# Side-chain edits in a minibinder against a Paenibacillus G39P domain protein

The target was the replicative helicase inhibitor G39P N-terminal domain-containing protein from an unclassified Paenibacillus.

Target sequence: MRMTAAEVNELLKLVAETAPNQPVTKGKVKVWMRVIGDKMSYADAEKYLFRHFESSRFAPMPADILELYRNDFDPDKIKPIELPDDMRGGA

Starting binder sequence: MSKEERKLLRAARRQANGIIREVKKNKGYKLTKKSIEELAEDLREAFRHMPPEEVNEAIDVFKEILERAYKKQ

In silico complex, binder last:
């Protein structure tokens, strides 16, 4: 679920490939970890990074990725939560 | 309250009411304080996309509904 710092670093390398004036730094990794690192997988983050670049000529801020992630979520479409077996009344 | 917050609360209430319906339908099932906490954690995971403050509020509503049903068992 969560990204590691190494995964955030790899994501930022992709940003740097398209925005070479945006070098990867330890400070950026820290900020991006705080904003999106504990919210989505690397696969999700990469998907939203590519989606961002499909519609924007600018390097993303981490909030841009977070917004795309949140906009894909529809709480009305969540599957019903399943009752765990330990809710059976017998011990 | 924002539109997104309202949707989150509505979904939380729907989930709680759905659980109550399933418990009533399945005579071998009972709500317990432990199971309410477990179900709340499952819902929190499902809502992980949203800001923690909004998720916490929705989880509180969810637990309130289930706790009322627990007391009526």
């Amino acid at each position: 679920m969560r990204m590691t710092a190494a995964e955030v670093n790899e994501l930022l390398k992709l940003v740097a490939e398209t925005a070479p004036n945006q070098p990867v730094t330890k400070g950026k990794v820290k900020v991006w970890m705080r904003v999106i690192g504990d919210k989505m997988s690397y696969a999700d983050a990469e998907k939203y990074l590519f989606r961002h670049f499909e519609s924007s000529r600018f390097a993303p801020m981490p909030a841009d990725i977070l917004e795309l992630y949140r906009n894909d979520f529809d709480p009305d479409k969540i599957k019903p939560i399943e009752l765990p077996d330990d809710m059976r009344g017998g011990a | 309250m924002s539109k997104e917050e309202r949707k989150l609360l509505r979904a939380a209430r729907r989930q709680a009411n759905g659980i109550i319906r399933e418990v009533k339908k399945n005579k071998g099932y009972k709500l317990t304080k432990k199971s309410i906490e477990e179900l709340a954690e499952d819902l929190r995971e499902a809502f992980r996309h949203m800001p923690p403050e909004e998720v916490n509020e929705a989880i509180d509503v969810f637990k309130e509904i289930l706790e009322r049903a627990y007391k009526k068992q």

All structures and outcomes described here were predicted computationally, and none was tested by experiment.

1. The first candidate carried A11Y and Q15L, and in silico it greatly underperformed the starting design, which remained the template (the best design so far). In the binder's first helix, A11 had rested against target P75, while Q15 had hydrogen-bonded to the backbone of target K79 and I81. The candidate could not be placed reliably on the target. Tyrosine may have been too bulky, and leucine cannot make those side-chain hydrogen bonds, but the two effects could not be separated.

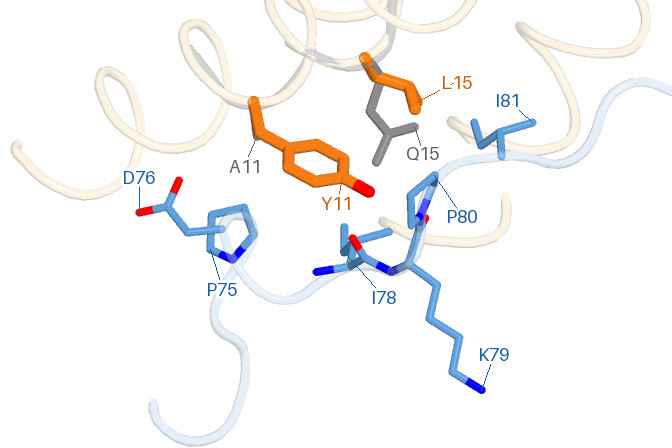
Q15L and A11Y are laid onto the earlier design's pose near target P75, K79 and I81, with old side chains in gray, new ones in orange and target residues in blue. Each close-up shows one of several predicted models, with close polar atoms joined by dashes; some don't hold up in repeat predictions, and the text doesn't count them.

2. With K7E and K34R, the candidate performed about level with the template and was not kept. Position 7, in the first helix, only grazed the target around P75 with either charge. In the second helix, R34 formed a salt bridge with target D86, which the lysine had merely brushed. The added ion pair brought no net gain.

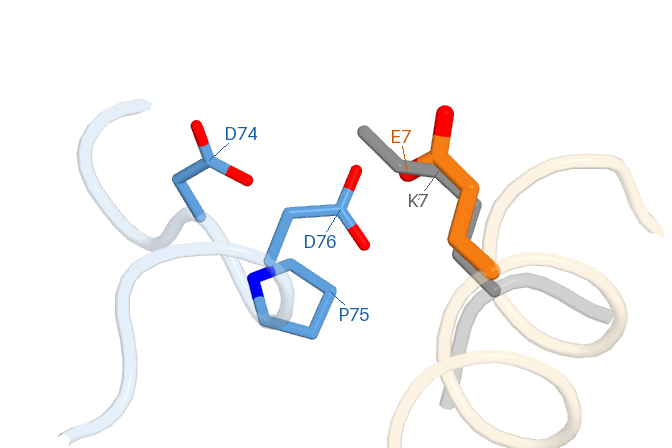
K7E is shown beside target D74, P75 and D76.

3. H49N with E57I outperformed the template in silico, and both edits were carried forward. In the loop after the second helix, N49 kept the histidine's packing on target Y69 and F73 and its backbone hydrogen bond to R70, and also reached K39. Binder E45 gained a salt bridge with target R2. Position 57, in the third helix, had no lasting contact either way. The smaller amide may have seated the loop better, though an indirect contribution from I57 remained possible.

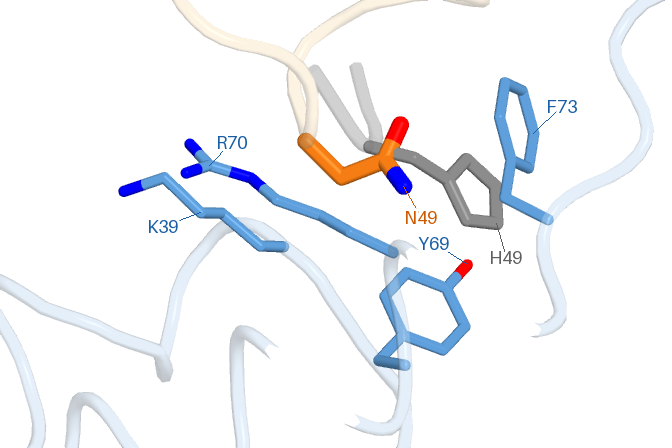
H49N is shown with target K39, Y69, R70 and F73.

4. E4L and E22Q, both in the first helix, together outperformed the template and were adopted. E4 had made no stable contact, whereas leucine lay against target R70 and F73, whose long aliphatic stem and aromatic ring suit a nonpolar partner. Q22 packed on target L83, which the glutamate had hardly reached. Binder K7 also began hydrogen-bonding to the backbone of target N71 and F73, although Q15 lost its bond to K79. The helix seemed better anchored near its start.

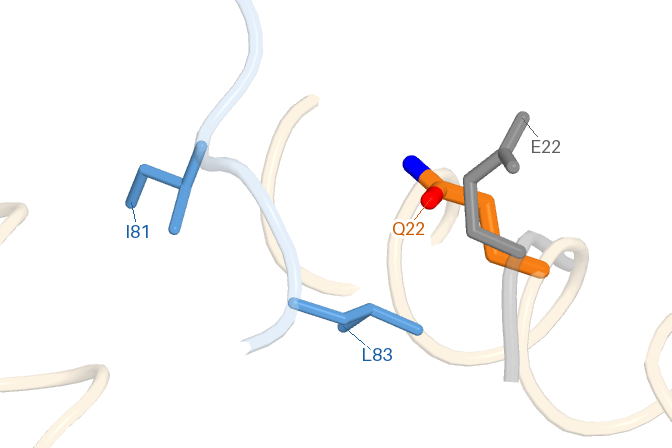
E22Q is shown beside target I81 and L83.

5. The candidate combining T32S and A46I also outperformed the template in silico and replaced it. Position 32, in the loop between the first two helices, stayed clear of the target. In the second helix, A46 had scarcely reached target I78, but isoleucine packed against both I78 and I81. Binder Q15 regained its bond to the target K79 backbone and touched P80. Filling the space beside two hydrophobic side chains was the likelier source of the gain.

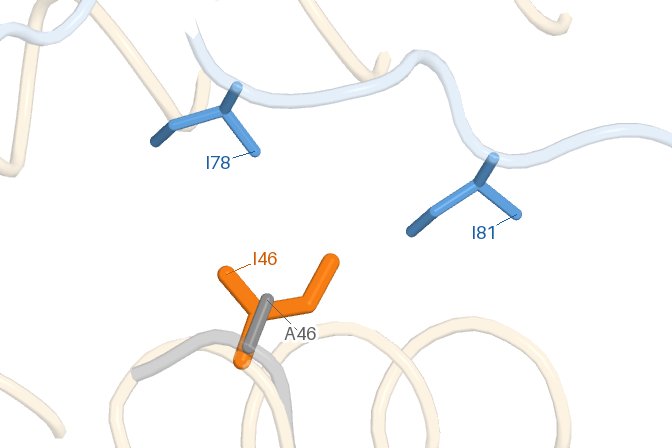
A46I is shown with target I78 and I81.

6. Q15Y with I46M underperformed the template by a wide margin. Tyrosine packed on target I78 and I81 but gave up the glutamine's hydrogen bonds to the K79 and I81 backbone. Methionine retained I78 and lost I81, as did binder L43 its hold on I81. The results suggested that this stretch of target loop needed both a polar partner for its backbone and close packing on I81.

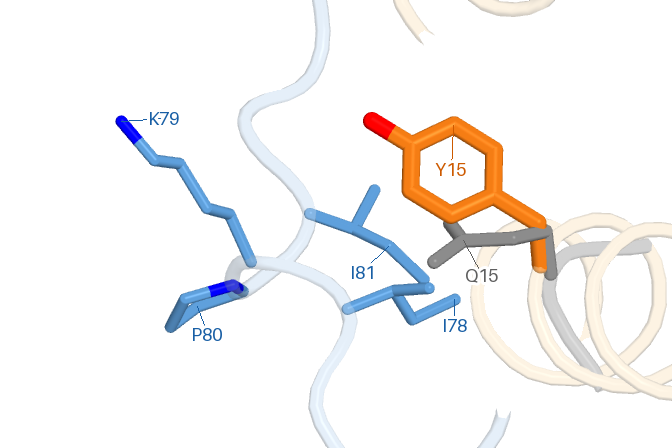
Q15Y is shown against target I78, K79, P80 and I81.

7. Next came Y29F and I46A, which underperformed the template in silico. In the binder's first loop, phenylalanine preserved the tyrosine's packing on target L83 and M87 and added R88. Alanine at 46 lost I81 and only skimmed I78. This reversal supported the value of isoleucine there, although the missing hydroxyl at 29 could also have mattered.

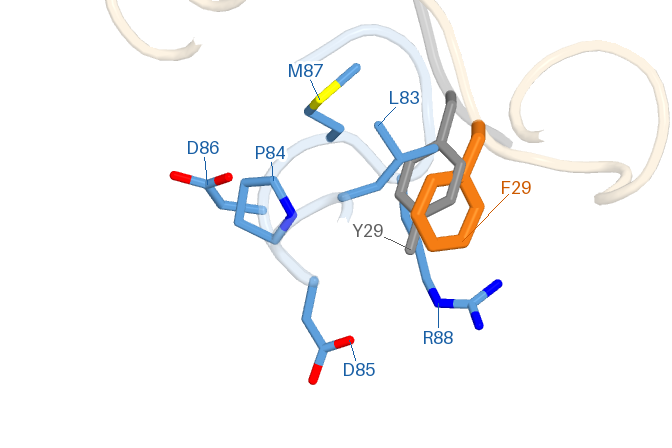
Y29F is shown beside the target stretch from L83 to R88.

8. A candidate bearing L4P and L43V greatly underperformed the template. Proline made only glancing contact with target R70 and N71, in place of leucine's packing on R70 and F73. V43, in the second helix, still touched target I81, but binder Q15 and I19 no longer packed on it. Both new residues are shorter and less favorable in a helix than leucine, so poorer filling or distortion could have been responsible.

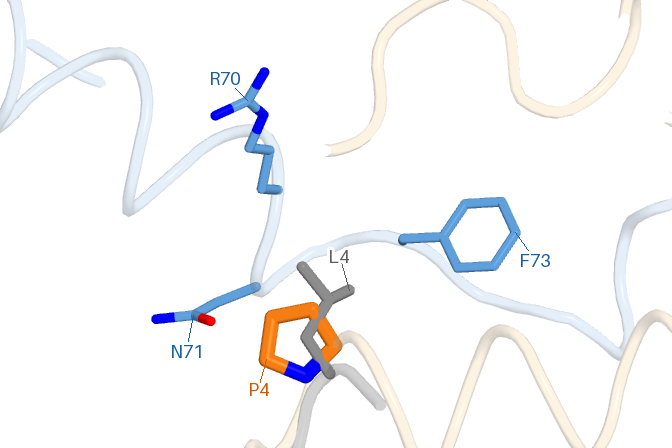
L4P is shown near target R70, N71 and F73.

9. R10Y and Q15W together left the candidate heavily underperforming in silico. In the first helix, Y10 stayed on target P75, but a neutral hydrogen bond replaced the arginine's salt bridge with D76. Tryptophan covered target I78, P80 and I81 without the backbone hydrogen bonds that Q15 had made. Binder Q22 also lost a bond to the I81 backbone. Added aromatic surface apparently could not replace these polar interactions.

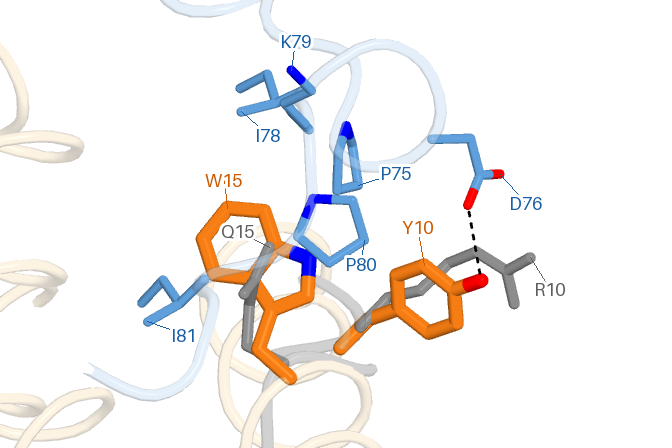
Q15W and R10Y are shown with target P75, D76 and I78 to I81.

10. The pairing of K7G with I19T, both in the first helix, underperformed the template severely. K7 had bonded to the backbone of target N71 and F73 while lying across F73 and P75, and glycine left only faint contact. Threonine likewise gave up I19's packing on target I81 and L83. Glycine may also have loosened the helix. The tolerance of K7E in candidate 2 probably reflected a template in which K7 was not yet engaged.

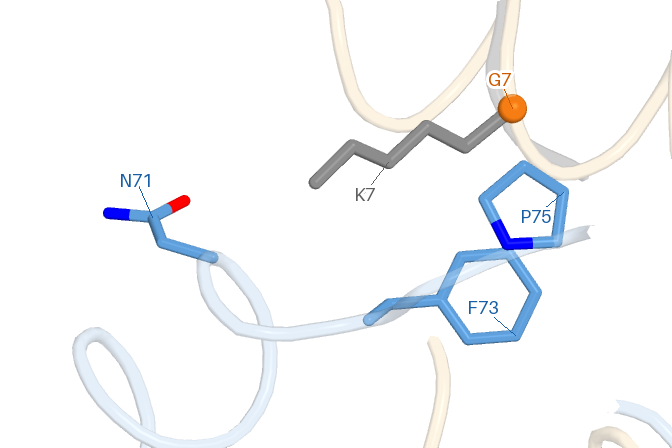
K7G is shown beside target N71, F73 and P75.

11. L4W with L43M greatly underperformed the template in silico. Tryptophan packed on target E67 and R70 and hydrogen-bonded to N71, but lacked the leucine's contact with F73. Methionine at 43 still met target I81. A new salt bridge between binder K3 and target E67 did not rescue the candidate. As with proline, leaving F73 may have been costly, though position 43 had again changed at the same time.

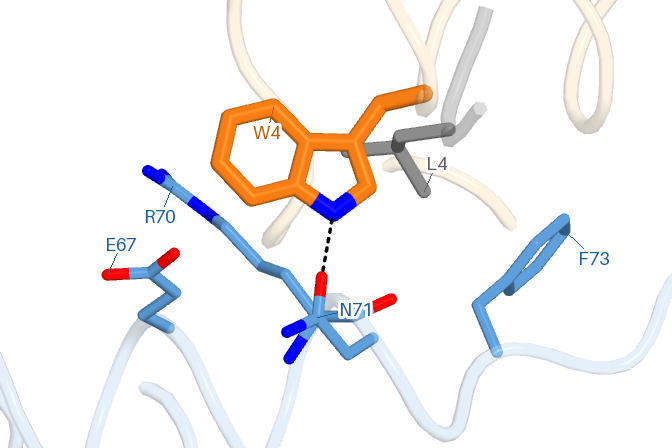
L4W is shown with target E67, R70, N71 and F73.

12. Q22D and K30T produced a candidate roughly on a par with the template, which was retained. Aspartate kept the contact with target L83 but lost the glutamine's hydrogen bond to the I81 backbone. In the first loop, T30 made a backbone-to-backbone bond with target M87, where K30 had no stable contact in this template. Either the changes offset one another or neither mattered much.

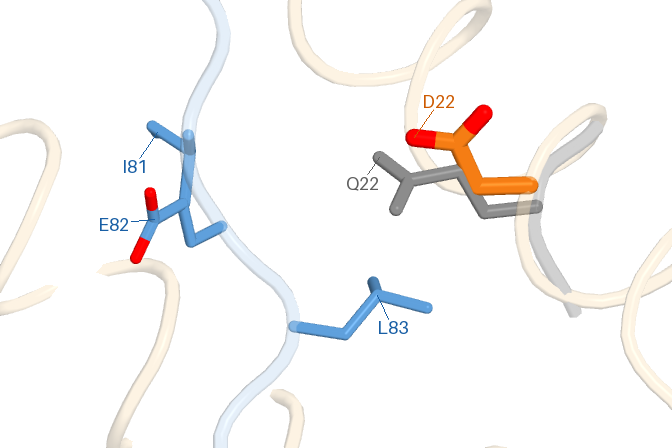
Q22D is shown beside target I81, E82 and L83.

13. E38K with F47L, both in the second helix, outperformed the template in silico, and the pair was carried forward. Leucine packed on target F73 as phenylalanine had, so an aromatic ring was not required. K38 only brushed target P84, while binder Y29 gained a hydrogen bond to target R88. The contacts did not clearly explain the gain. One possibility was relief of repulsion, since E38 had lain near the acidic target D86 in the starting design.

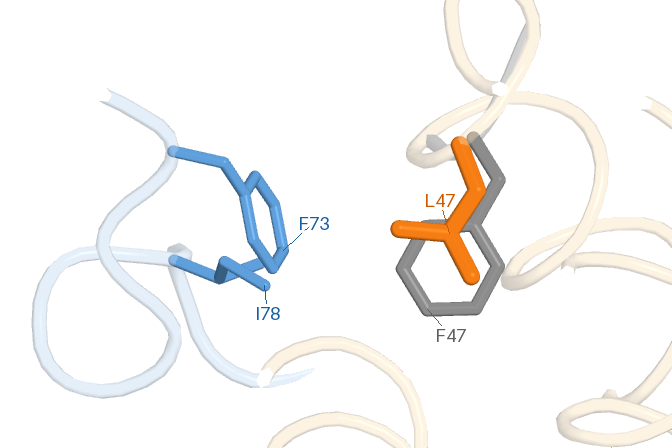
F47L is shown with target F73 and I78.

14. When R10L was combined with L47K, the candidate greatly underperformed the new template. L10 kept its contact with target P75 but could not form the salt bridge to D76. K47 all but lost target F73, having put a charge where nonpolar residues had packed. Binder Q15 also lost its hydrogen bonds to the target K79 and I81 backbone, suggesting that the disturbance spread beyond the edited sites.

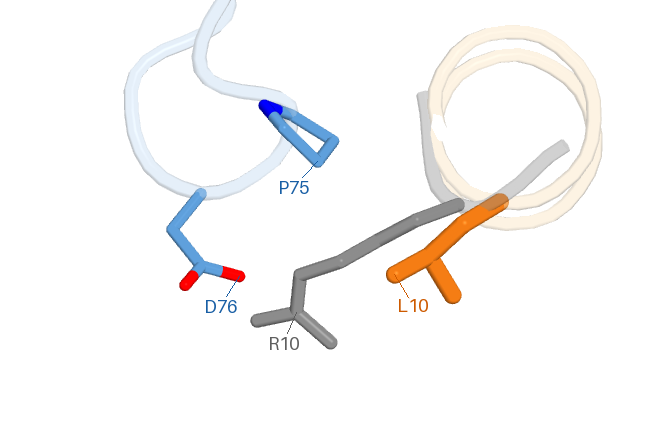
R10L is shown beside target P75 and D76.

15. The L4K and K30Q candidate underperformed sharply in silico. K4 hydrogen-bonded to the target F73 backbone and touched P75 instead of packing on R70 and F73. Binder K7 lost its bonds to target N71 and F73, as though displaced by the new lysine. Q30 preserved the backbone bond to target M87 that K30 made in this template, which made position 4 the more likely cause.

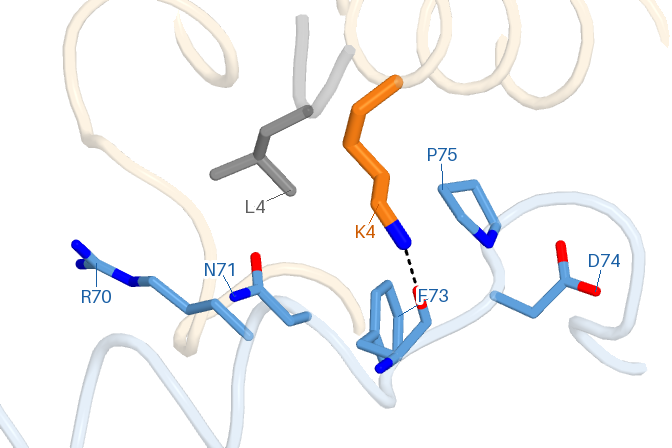
L4K is shown with target R70, N71, F73, D74 and P75.

16. Q15R together with G28A underperformed the template by a large margin. Arginine packed on target I78, P80 and I81, but bonded to the backbone of I78 rather than K79 and I81. In the first loop, A28 kept the glycine's backbone bond to target G89 and lost the one to G90. Binder V23 and D42 also came off target L83 and I81, respectively. The longer side chain may have shifted the target loop, and alanine may have restricted the binder's turn.

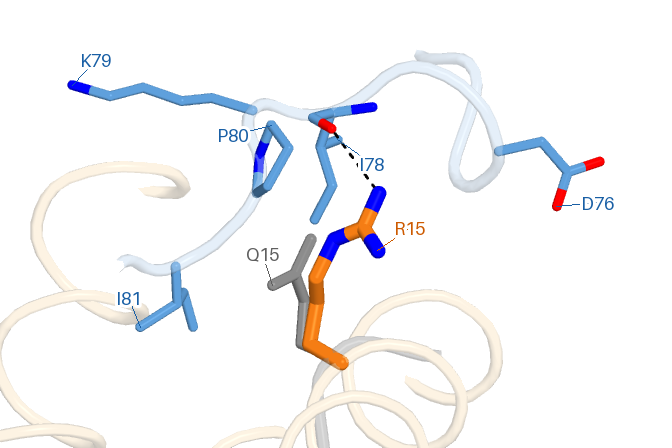
Q15R is shown against target D76 and I78 to I81.

17. K7I with P51Y greatly underperformed the template in silico. Isoleucine still packed on target F73 and P75, but had no amino group to bond to the N71 and F73 backbone. Binder L4 lost its packing on target R70 and F73. In the loop after the second helix, Y51 touched target R70 as proline had. Nonpolar contact alone seemed insufficient at position 7, although losing the proline's rigidity could have contributed.

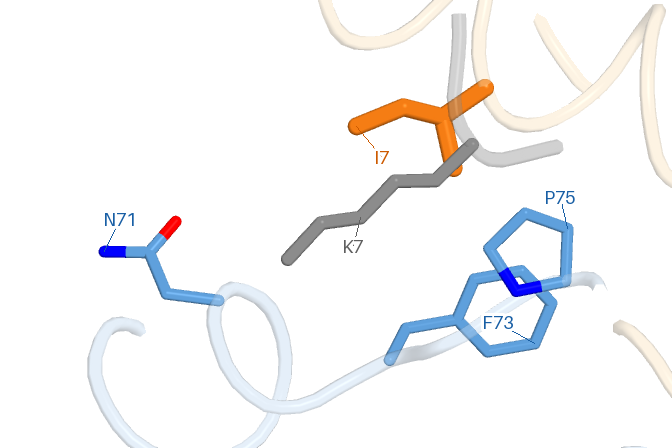
K7I is shown beside target N71, F73 and P75.

The best design overall was candidate 13, which carried E4L, E22Q, T32S, E38K, A46I, F47L, H49N and E57I. It far outperformed the starting design in silico, and its interface was predicted with confidence.

Final binder sequence: MSKLERKLLRAARRQANGIIRQVKKNKGYKLSKKSIEKLAEDLREILRNMPPEEVNIAIDVFKEILERAYKKQ

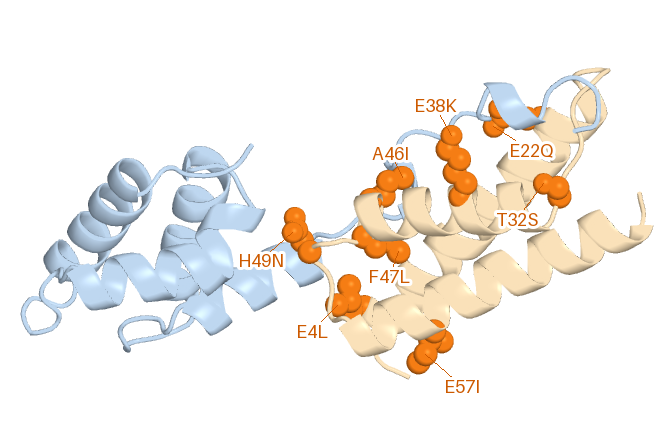
The final complex is shown with the target in pale blue, the binder in pale orange and the side chains that differ from the start as orange spheres.

The predictions favored a binder that followed the target from Y69 to G90, covering its nonpolar side chains while hydrogen-bonding to its backbone. Around target F73, they favored leucine at binder position 4 and a nonpolar residue at 47, with N49 against target K39, Y69 and R70. Binder K7 supplied hydrogen bonds to the target N71 and F73 backbone, a small A11 sat against P75, and R10 and R14 paired with D76. Farther along, the preferred residues were glutamine at 15 for the target K79 and I81 backbone, isoleucine at 46 for I78 and I81, and isoleucine at 19 for I81 and L83. Binder G28, Y29 and the backbone of residue 30 held the target's tail from M87 to G90.

Because edits came in pairs, the evidence against any single one was indirect. The predictions most consistently disfavored replacing binder Q15, whether with leucine, an aromatic residue or arginine. They also weighed against proline, tryptophan or lysine at 4, removing the positive charge at 10 or at an engaged position 7, a charge at 47, a small polar residue at 19, and departures from leucine at 43 or isoleucine at 46.